# An antibody Fv against a Prevotella cytoplasmic protein

The target was a cytoplasmic protein from Prevotella, or possibly one domain of it.

Target sequence: MDGPDSDRILRKAHARSIRNKEQVEQSKICGCFSCCRIFPPSEITDYIPDEPPTAVCPYCNIDSVIGDASGFPITKEFLKKMKKRWF

Starting Fv, numbered sequentially along each chain: VH: EVQLVQSGAEVKKPGSSVKVSCKASGGSISEHAVSWVRQAPGQGLEWMGGIIPVLGRTNYAQKFQGRVTITADESTSTAYMELSSLRSEDTAVYYCARGGEGRLLGDLRGPSWGQGTLVTVSS VL: NFMLTQPHSVSESPGKTVTISCTRSSGDIGSINVYWYQQRPGSAPTTVIYRDDERPSGVPDRFSGSIDSSSNSASLTISGLKTEDEADYYCQSLDLSVASAVFGGGTKLTVL

Folding the sequences together gives this model.
Amino acid sequence: MDGPDSDRILRKAHARSIRNKEQVEQSKICGCFSCCRIFPPSEITDYIPDEPPTAVCPYCNIDSVIGDASGFPITKEFLKKMKKRWF
Amino acid sequence: EVQLVQSGAEVKKPGSSVKVSCKASGGSISEHAVSWVRQAPGQGLEWMGGIIPVLGRTNYAQKFQGRVTITADESTSTAYMELSSLRSEDTAVYYCARGGEGRLLGDLRGPSWGQGTLVTVSS
Amino acid sequence: NFMLTQPHSVSESPGKTVTISCTRSSGDIGSINVYWYQQRPGSAPTTVIYRDDERPSGVPDRFSGSIDSSSNSASLTISGLKTEDEADYYCQSLDLSVASAVFGGGTKLTVL
Repeated sequence: MDGPDSDRILRKAHARSIRNKEQVEQSKICGCFSCCRIFPPSEITDYIPDEPPTAVCPYCNIDSVIGDASGFPITKEFLKKMKKRWF
Repeated sequence: EVQLVQSGAEVKKPGSSVKVSCKASGGSISEHAVSWVRQAPGQGLEWMGGIIPVLGRTNYAQKFQGRVTITADESTSTAYMELSSLRSEDTAVYYCARGGEGRLLGDLRGPSWGQGTLVTVSS
Repeated sequence: NFMLTQPHSVSESPGKTVTISCTRSSGDIGSINVYWYQQRPGSAPTTVIYRDDERPSGVPDRFSGSIDSSSNSASLTISGLKTEDEADYYCQSLDLSVASAVFGGGTKLTVL
């Protein structure tokens, strides 16, 4: 996952963390790349009013949520890579 | 490359307020974190707070909570920091900085820094 | 909820190498990126290292950053010191628990 192709994947995954309400709601599991917690979309109670809205992590309140409907892996390993890239 | 130009130096009396502006040119501030950092004479850098303008999302350091207000005007690409109830300890150079990537608050990677605004609080 | 601690000052001769440390008081320094800023007298800070060890365009490769997990610290290393490197240097990281930036206290580099 290192090198130019790896960074491209991390940038594409980051793009799925904004304006993602529909995709998140269609996901089976979601992950936050700030706190690295994994949770079902039903736990999400707060959205930033983008058009469409952006999911907020129910545990750490940061808008760094991706859902598995994005096609990106929702694993602790991937979330940690995302955390290191973006934070 | 984005350039940040701040408003000019100000001399203020204790108990008053100051509002410093930070205008971006050559780029947008809307989808980037804009932070305010101050530096008292002879002291280090101190983060005061920040805003992501398109989200209207702000966060303030606990020390300044209740005295600082950070806003943005996307139509003019300008961020503002207002500090109220000024005291002599608030004498400092105030910097704005725009993050280089993403919409995450506190992302200072490769930031563009404004030139600084000296605020002097004296009677 | 952590502090970043830097030495107050360091000095070294032109042409030599200096290392400035930045020690995190709690939590793993490797879990969050570390940034380094240079501030020359009378000037605004500029970024010399981002994401632990990356250089912005225009920063010479004699500036390098590293992480040492065993001491829970980051380091800025400047080789081939020049008199123009005389400045204050700050490390910075994010505290995601309070969504804020944390700066080290700063290090004054003197080039003698």

All structures and binding changes described here are computational predictions, not experimental observations.

## CDR-H3 and the light-chain loops

The first mutant combined heavy-chain L104→E with light-chain R51→D. L104 had rested against target F87, and R51 against the like-charged target R85. This sequence was predicted to bind far more loosely than its parent, the starting design. No reliable pose emerged, so contacts could not explain the loss.

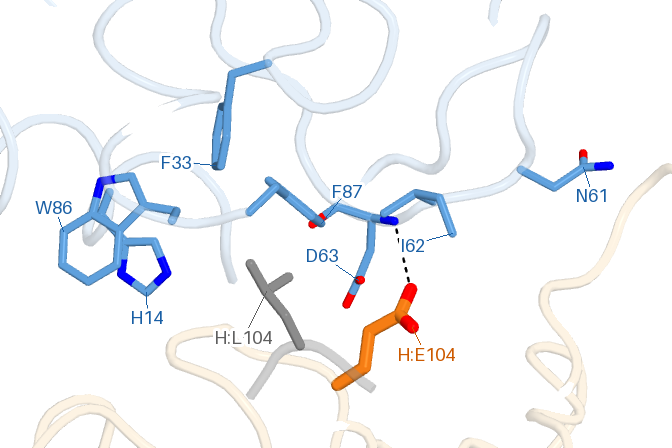
Heavy-chain L104→E, with the old side chain gray, the new one orange, and target residues including H14, D63 and F87 blue. Dashes in these pictures mark polar contacts in a single prediction; some don't hold up in repeat predictions, and the text doesn't count them.

Heavy-chain L104→N came with light-chain A99→I. L104 had touched target F87, while A99 had no stable contact. The predicted binding outlook was positive, and this mutant became the parent. N104 kept the F87 contact and hydrogen-bonded to target H14 and the D63 backbone, while I99 packed against target I62. Heavy-chain R103 and L105 gained hydrogen bonds to target T54 and D63, respectively. A neutral amide plausibly suited this partly polar site, though the added hydrophobic contact may also have helped.

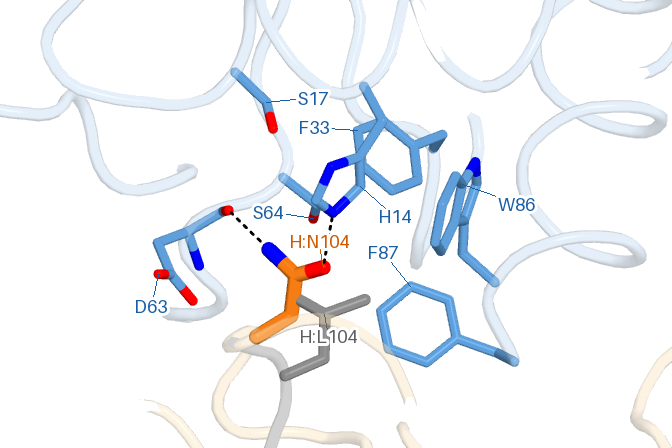
Heavy-chain L104→N among target H14, D63 and F87.

Light-chain G30→Y and R51→Y followed. The G30 backbone had hydrogen-bonded to target K84, and R51 had sat near target R85. Modelled binding deteriorated sharply against the parent. The Fv could not be placed with confidence, leaving the cause unresolved.

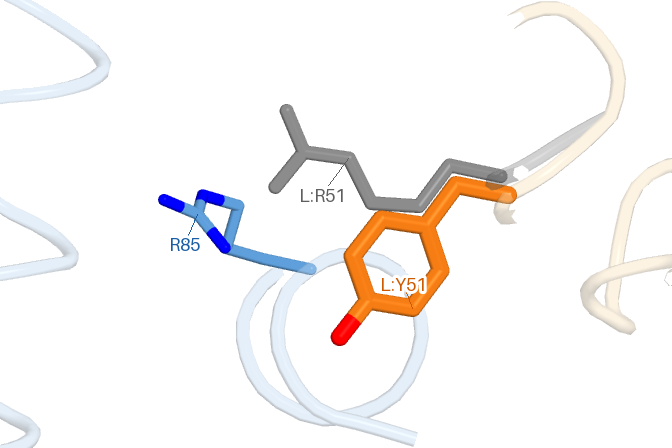
Light-chain R51→Y beside target R85.

## CDR-H2 and CDR-L3

Heavy-chain R57→N was paired with light-chain L94→F. R57 had grazed target D46, I48, V56 and N61, and L94 had grazed target F87. In predicted binding, the mutant was severely impaired. There was again no dependable pose to show why.

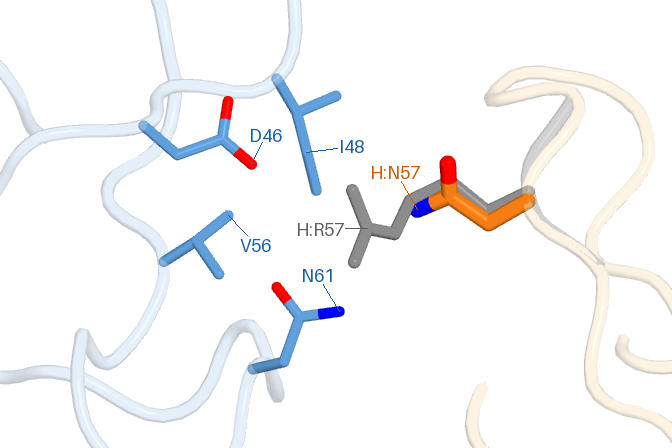
Heavy-chain R57→N laid onto the parent's pose, near target D46, I48, V56 and N61.

## Around the target's C-terminus

Heavy-chain E101→W and D107→F were combined with light-chain R51→Q. E101 had formed a salt bridge with target R85, which R51 also neighboured, and D107 had brushed target F87. Set against the parent, computed binding was far inferior. The pose shifted, neither aromatic residue found a steady contact, and Q51 only skimmed R85. Heavy-chain R103, L105 and R109 lost hydrogen bonds. Giving up the salt bridge and adding bulk could both have displaced the loop.

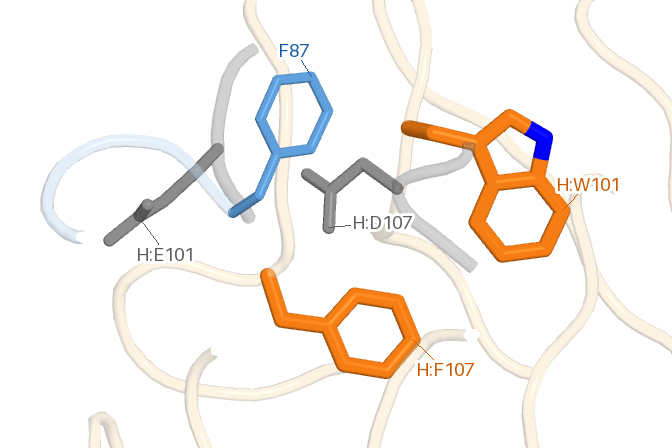
Heavy-chain E101→W and D107→F with target F87, the parent laid onto the new pose.

The next mutant carried heavy-chain D107→Y with light-chain G30→P and D52→I. D107 had lightly touched target F87, while G30 and D52 had held target K84 by a backbone hydrogen bond and a salt bridge. This sequence was expected to bind much more loosely. It adopted a different pose, with none of the new residues in steady contact, perhaps because two links to K84 went at once.

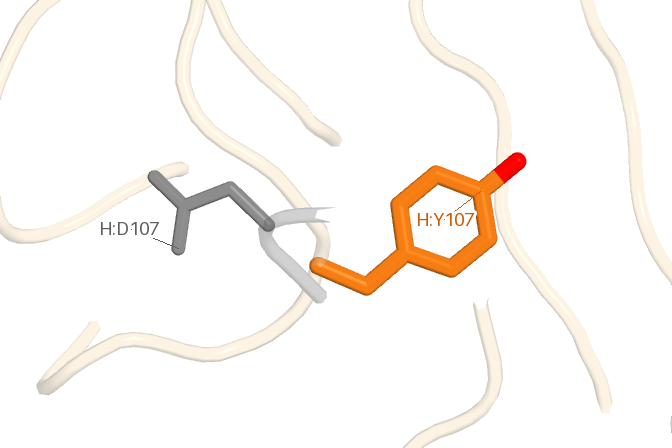
Heavy-chain D107→Y, the parent laid onto the new pose, with no target residue close enough to draw.

Heavy-chain E101→Q and D107→E changed the salt-bridge partner of target R85 and a marginal contact with target F87. The predicted binding outlook was strongly negative. Q101 only grazed target W86, E107 made no stable contact, and heavy-chain L105 and R109 lost contacts with target D63 and F87. Glutamine has nearly glutamate's shape, so the missing charge was a plausible cause, although E107 could not be excluded.

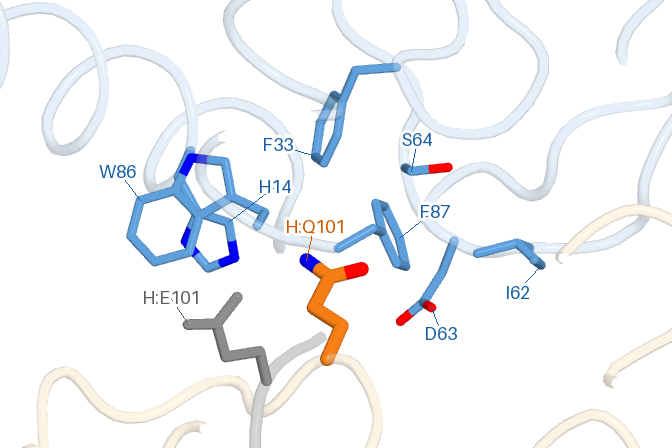
Heavy-chain E101→Q with target H14, W86 and F87, the parent laid onto the new pose.

Heavy-chain D107→N and R109→Q were tried with light-chain I32→V. D107 had brushed target F87, R109 had packed against it and hydrogen-bonded to its backbone, and I32 had rested on target K83 and F87. Predicted binding improved over the parent, and all three substitutions were carried forward. V32 retained F87 and made a backbone hydrogen bond to target K84, while N107 and Q109 touched the target only lightly. The smaller valine may have let CDR-L1 settle closer, but its effect was not isolated.

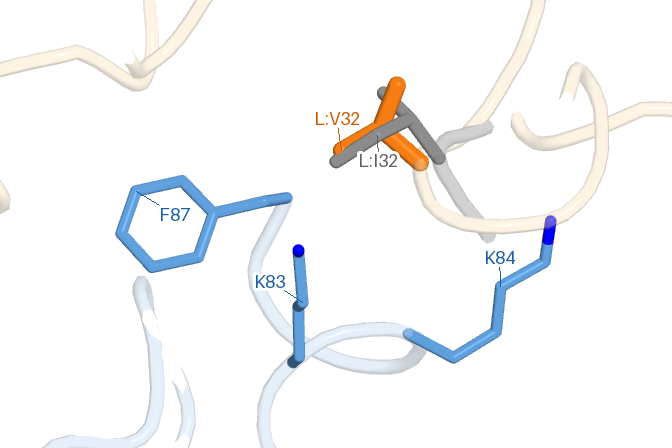
Light-chain I32→V beside target K83, K84 and F87.

Next came heavy-chain E101→M and R103→K. In this parent, E101 had formed salt bridges with target R11 and R85 and touched W86. R103 had paired with target D50 and lain against I18, near R19. The mutant's modelled binding was heavily impaired. M101 had no steady contact, K103 kept only I18, and contacts with target D46, D63 and F87 lapsed elsewhere. The lost salt bridges probably mattered, since methionine is uncharged and lysine has less reach than arginine.

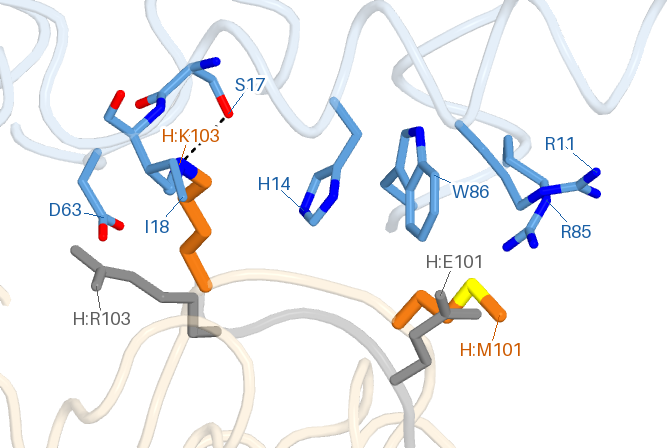
Heavy-chain R103→K and E101→M with target R11, I18, R85 and W86.

Heavy-chain Q109→P accompanied light-chain S31→D. Q109 had skimmed target F87, and S31 target K83 and K84. Compared with the parent, predicted binding was inferior. D31 formed a salt bridge with K83 and some packing was gained elsewhere, but P109 made no stable contact. Heavy-chain L105 lost its hydrogen bond to target D63, and light-chain L96 left target I62. The new charge pair apparently did not offset those losses.

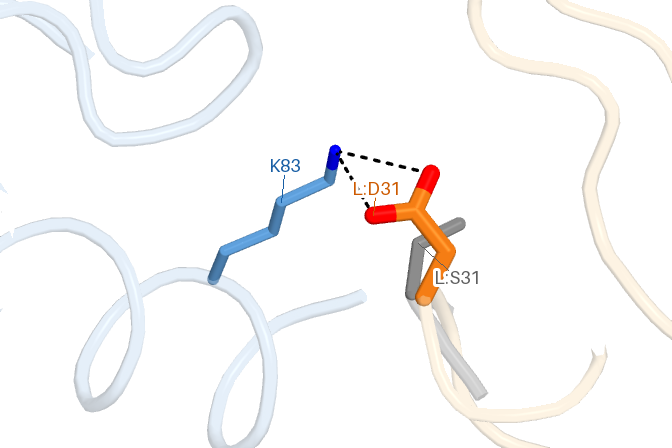
Light-chain S31→D beside target K83.

## Loop positions outside the contact surface

Heavy-chain T58→A and P111→L altered two residues with no steady target contact. The sequence containing them was predicted to bind more tightly and became the parent. Neither new residue engaged the target, so contacts did not explain the gain.

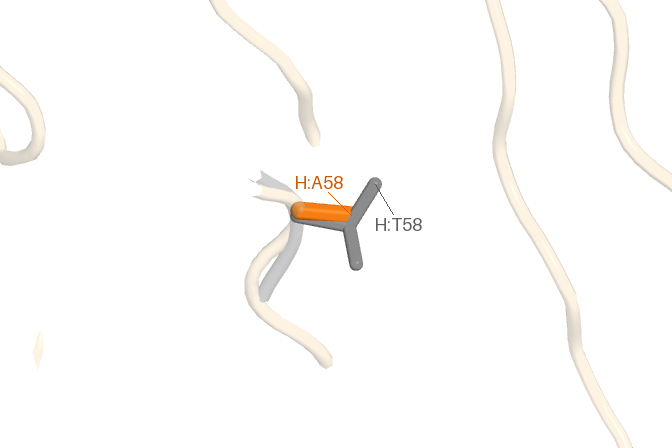
Heavy-chain T58→A, with no target residue within drawing range.

Heavy-chain G99→A and light-chain D53→S also replaced residues without stable contacts. The computed binding outlook was positive, and both were kept. No direct contact appeared to account for this. Alanine may have stiffened the base of CDR-H3, but that remained conjecture.

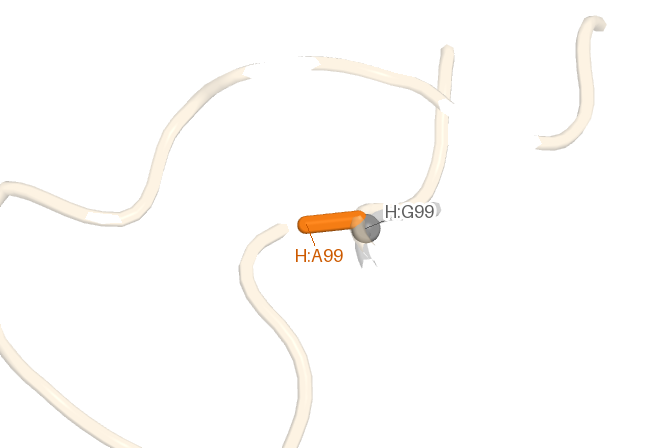
Heavy-chain G99→A, with no target residue near enough to show.

## The surfaces around target D63 and F87

Heavy-chain L55→Y was combined with light-chain S31→W. L55 had packed against target I48, and S31 had grazed target K83 and K84. Predicted binding deteriorated relative to the parent. Y55 kept I48 and added packing and a hydrogen bond with target D63, while W31 remained peripheral. These contacts offered no clear reason for the decline.

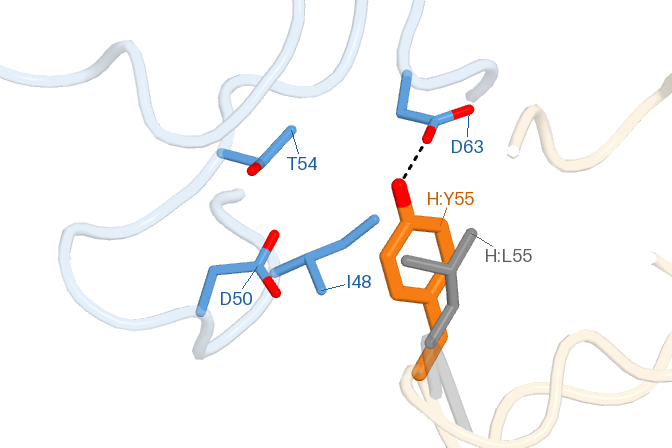
Heavy-chain L55→Y among target I48, D50, T54 and D63.

Heavy-chain L55→F came with light-chain V32→Y. L55 had touched target I48, while V32 had touched target F87 and hydrogen-bonded to K84. In modelled binding, this mutant was greatly impaired. F55 contacted target I48 and D63, and Y32 lay against target K83 and F87 without the K84 bond. CDR-H3 gained hydrogen bonds to the target W86 backbone, but packing against target W86, D63 and S34 was lost elsewhere. The larger rings may have nudged neighbouring loops out of place.

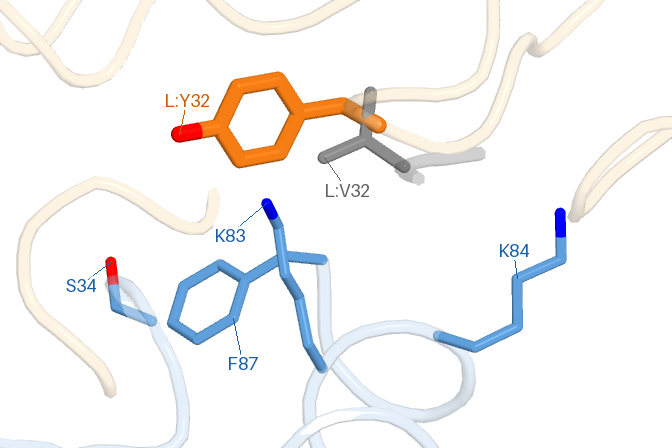
Light-chain V32→Y near target S34, K83, K84 and F87.

Heavy-chain N104→P was paired with light-chain I99→R. N104 had hydrogen-bonded to target H14 and D63 and touched F87, and I99 had rested on target N61 and I62. Against the parent, computed binding was inferior. P104 packed among target F33, D63, S64 and F87, and R99 hydrogen-bonded to the target C60 and N61 backbone. Heavy-chain R103 gained contacts, but salt bridges to target D46 and R85 disappeared. Proline cannot reproduce asparagine's side-chain hydrogen bonds, which may have contributed.

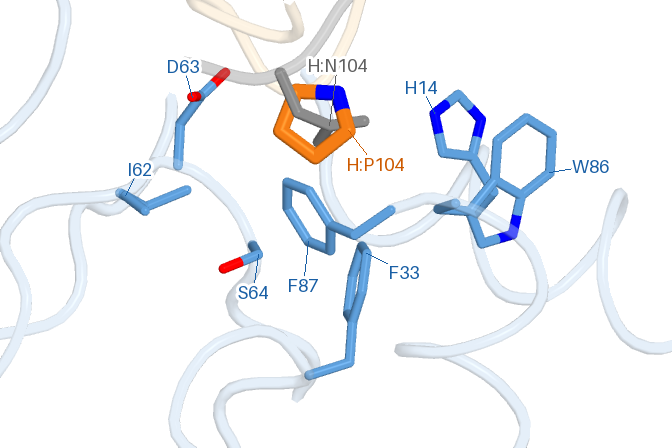
Heavy-chain N104→P among target H14, F33, D63, S64 and F87.

Light-chain S31→T and V32→L changed adjacent residues. S31 had brushed target K83 and K84, and V32 had engaged K84 and F87. This sequence was predicted to bind more loosely. Both new residues packed against K83, and L32 preserved valine's contacts, but light-chain I99 lost target N61. The extra bulk may have subtly reseated the light chain.

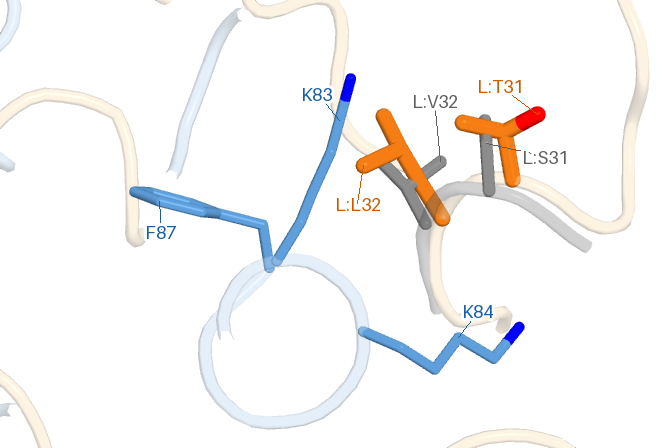
Light-chain V32→L and S31→T beside target K83, K84 and F87.

Heavy-chain L55→H was tried with light-chain R51→E. L55 had lain against target I48, and R51 against target R85. The predicted binding outlook was negative. H55 kept I48 and hydrogen-bonded to target D63, while heavy-chain L105 stopped packing there. E51 only grazed R85 and formed no salt bridge. Arginine's packing may have been worth more than relief from charge repulsion, or H55 may have disturbed L105.

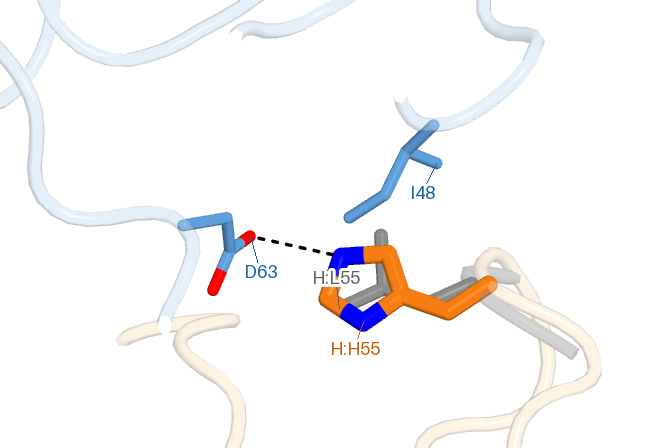
Heavy-chain L55→H near target I48 and D63.

Heavy-chain N104→R and N107→S were combined with light-chain L94→I. N104 had hydrogen-bonded to target H14 and D63, and all three had touched target F87, N107 only faintly. Modelled binding fell far below the parent's. R104 traded asparagine's contacts for a salt bridge with D63, while S107 and I94 merely brushed F87. Contacts with target D46, R85 and N61 were lost elsewhere. Arginine may have been too long for the site, and isoleucine's branching less suited to F87.

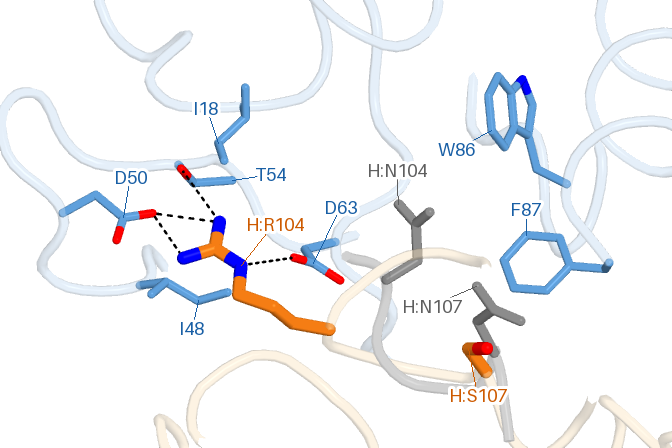
Heavy-chain N104→R and N107→S with target residues including D50, D63, W86 and F87.

## The whole interface

The best design carried heavy-chain T58→A, G99→A, L104→N, D107→N, R109→Q and P111→L, with light-chain I32→V, D53→S and A99→I. It was predicted to bind far better than the starting Fv, through a confidently modelled interface.

Final sequence: VH: EVQLVQSGAEVKKPGSSVKVSCKASGGSISEHAVSWVRQAPGQGLEWMGGIIPVLGRANYAQKFQGRVTITADESTSTAYMELSSLRSEDTAVYYCARAGEGRNLGNLQGLSWGQGTLVTVSS VL: NFMLTQPHSVSESPGKTVTISCTRSSGDIGSVNVYWYQQRPGSAPTTVIYRDSERPSGVPDRFSGSIDSSSNSASLTISGLKTEDEADYYCQSLDLSVISAVFGGGTKLTVL

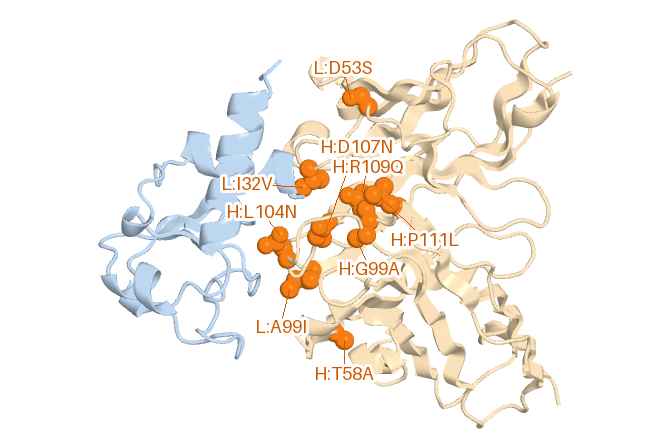
The final complex, with the target pale blue, the binder pale orange and side chains that differ from the start as orange spheres.

The predictions favored surrounding target F87 with modest side chains: light-chain V32, N33, L94 and L96, and heavy-chain N104, whose neutral amide also reached target H14 and the D63 backbone. Aliphatic residues at heavy-chain 105 and light-chain 96 and 99 covered target I62. The favored charges were acids at heavy-chain 101, facing target R11 and R85, and light-chain 52, facing target K84, with arginines at heavy-chain 57 and 103 for target D46 and D50. CDR-L1 also held K84 through hydrogen bonds.

The predictions disfavored mutants that neutralized heavy-chain E101, put a charge or proline at heavy-chain 104 or a ring at heavy-chain 55, enlarged light-chain G30, S31 or V32, or replaced light-chain R51 despite its like-charged neighbour. Substitutions always came in groups, so these positional preferences remained inferences. Overall, the predictions favored adding contacts while preserving the existing network over trading parts of it for a new salt bridge or hydrogen bond.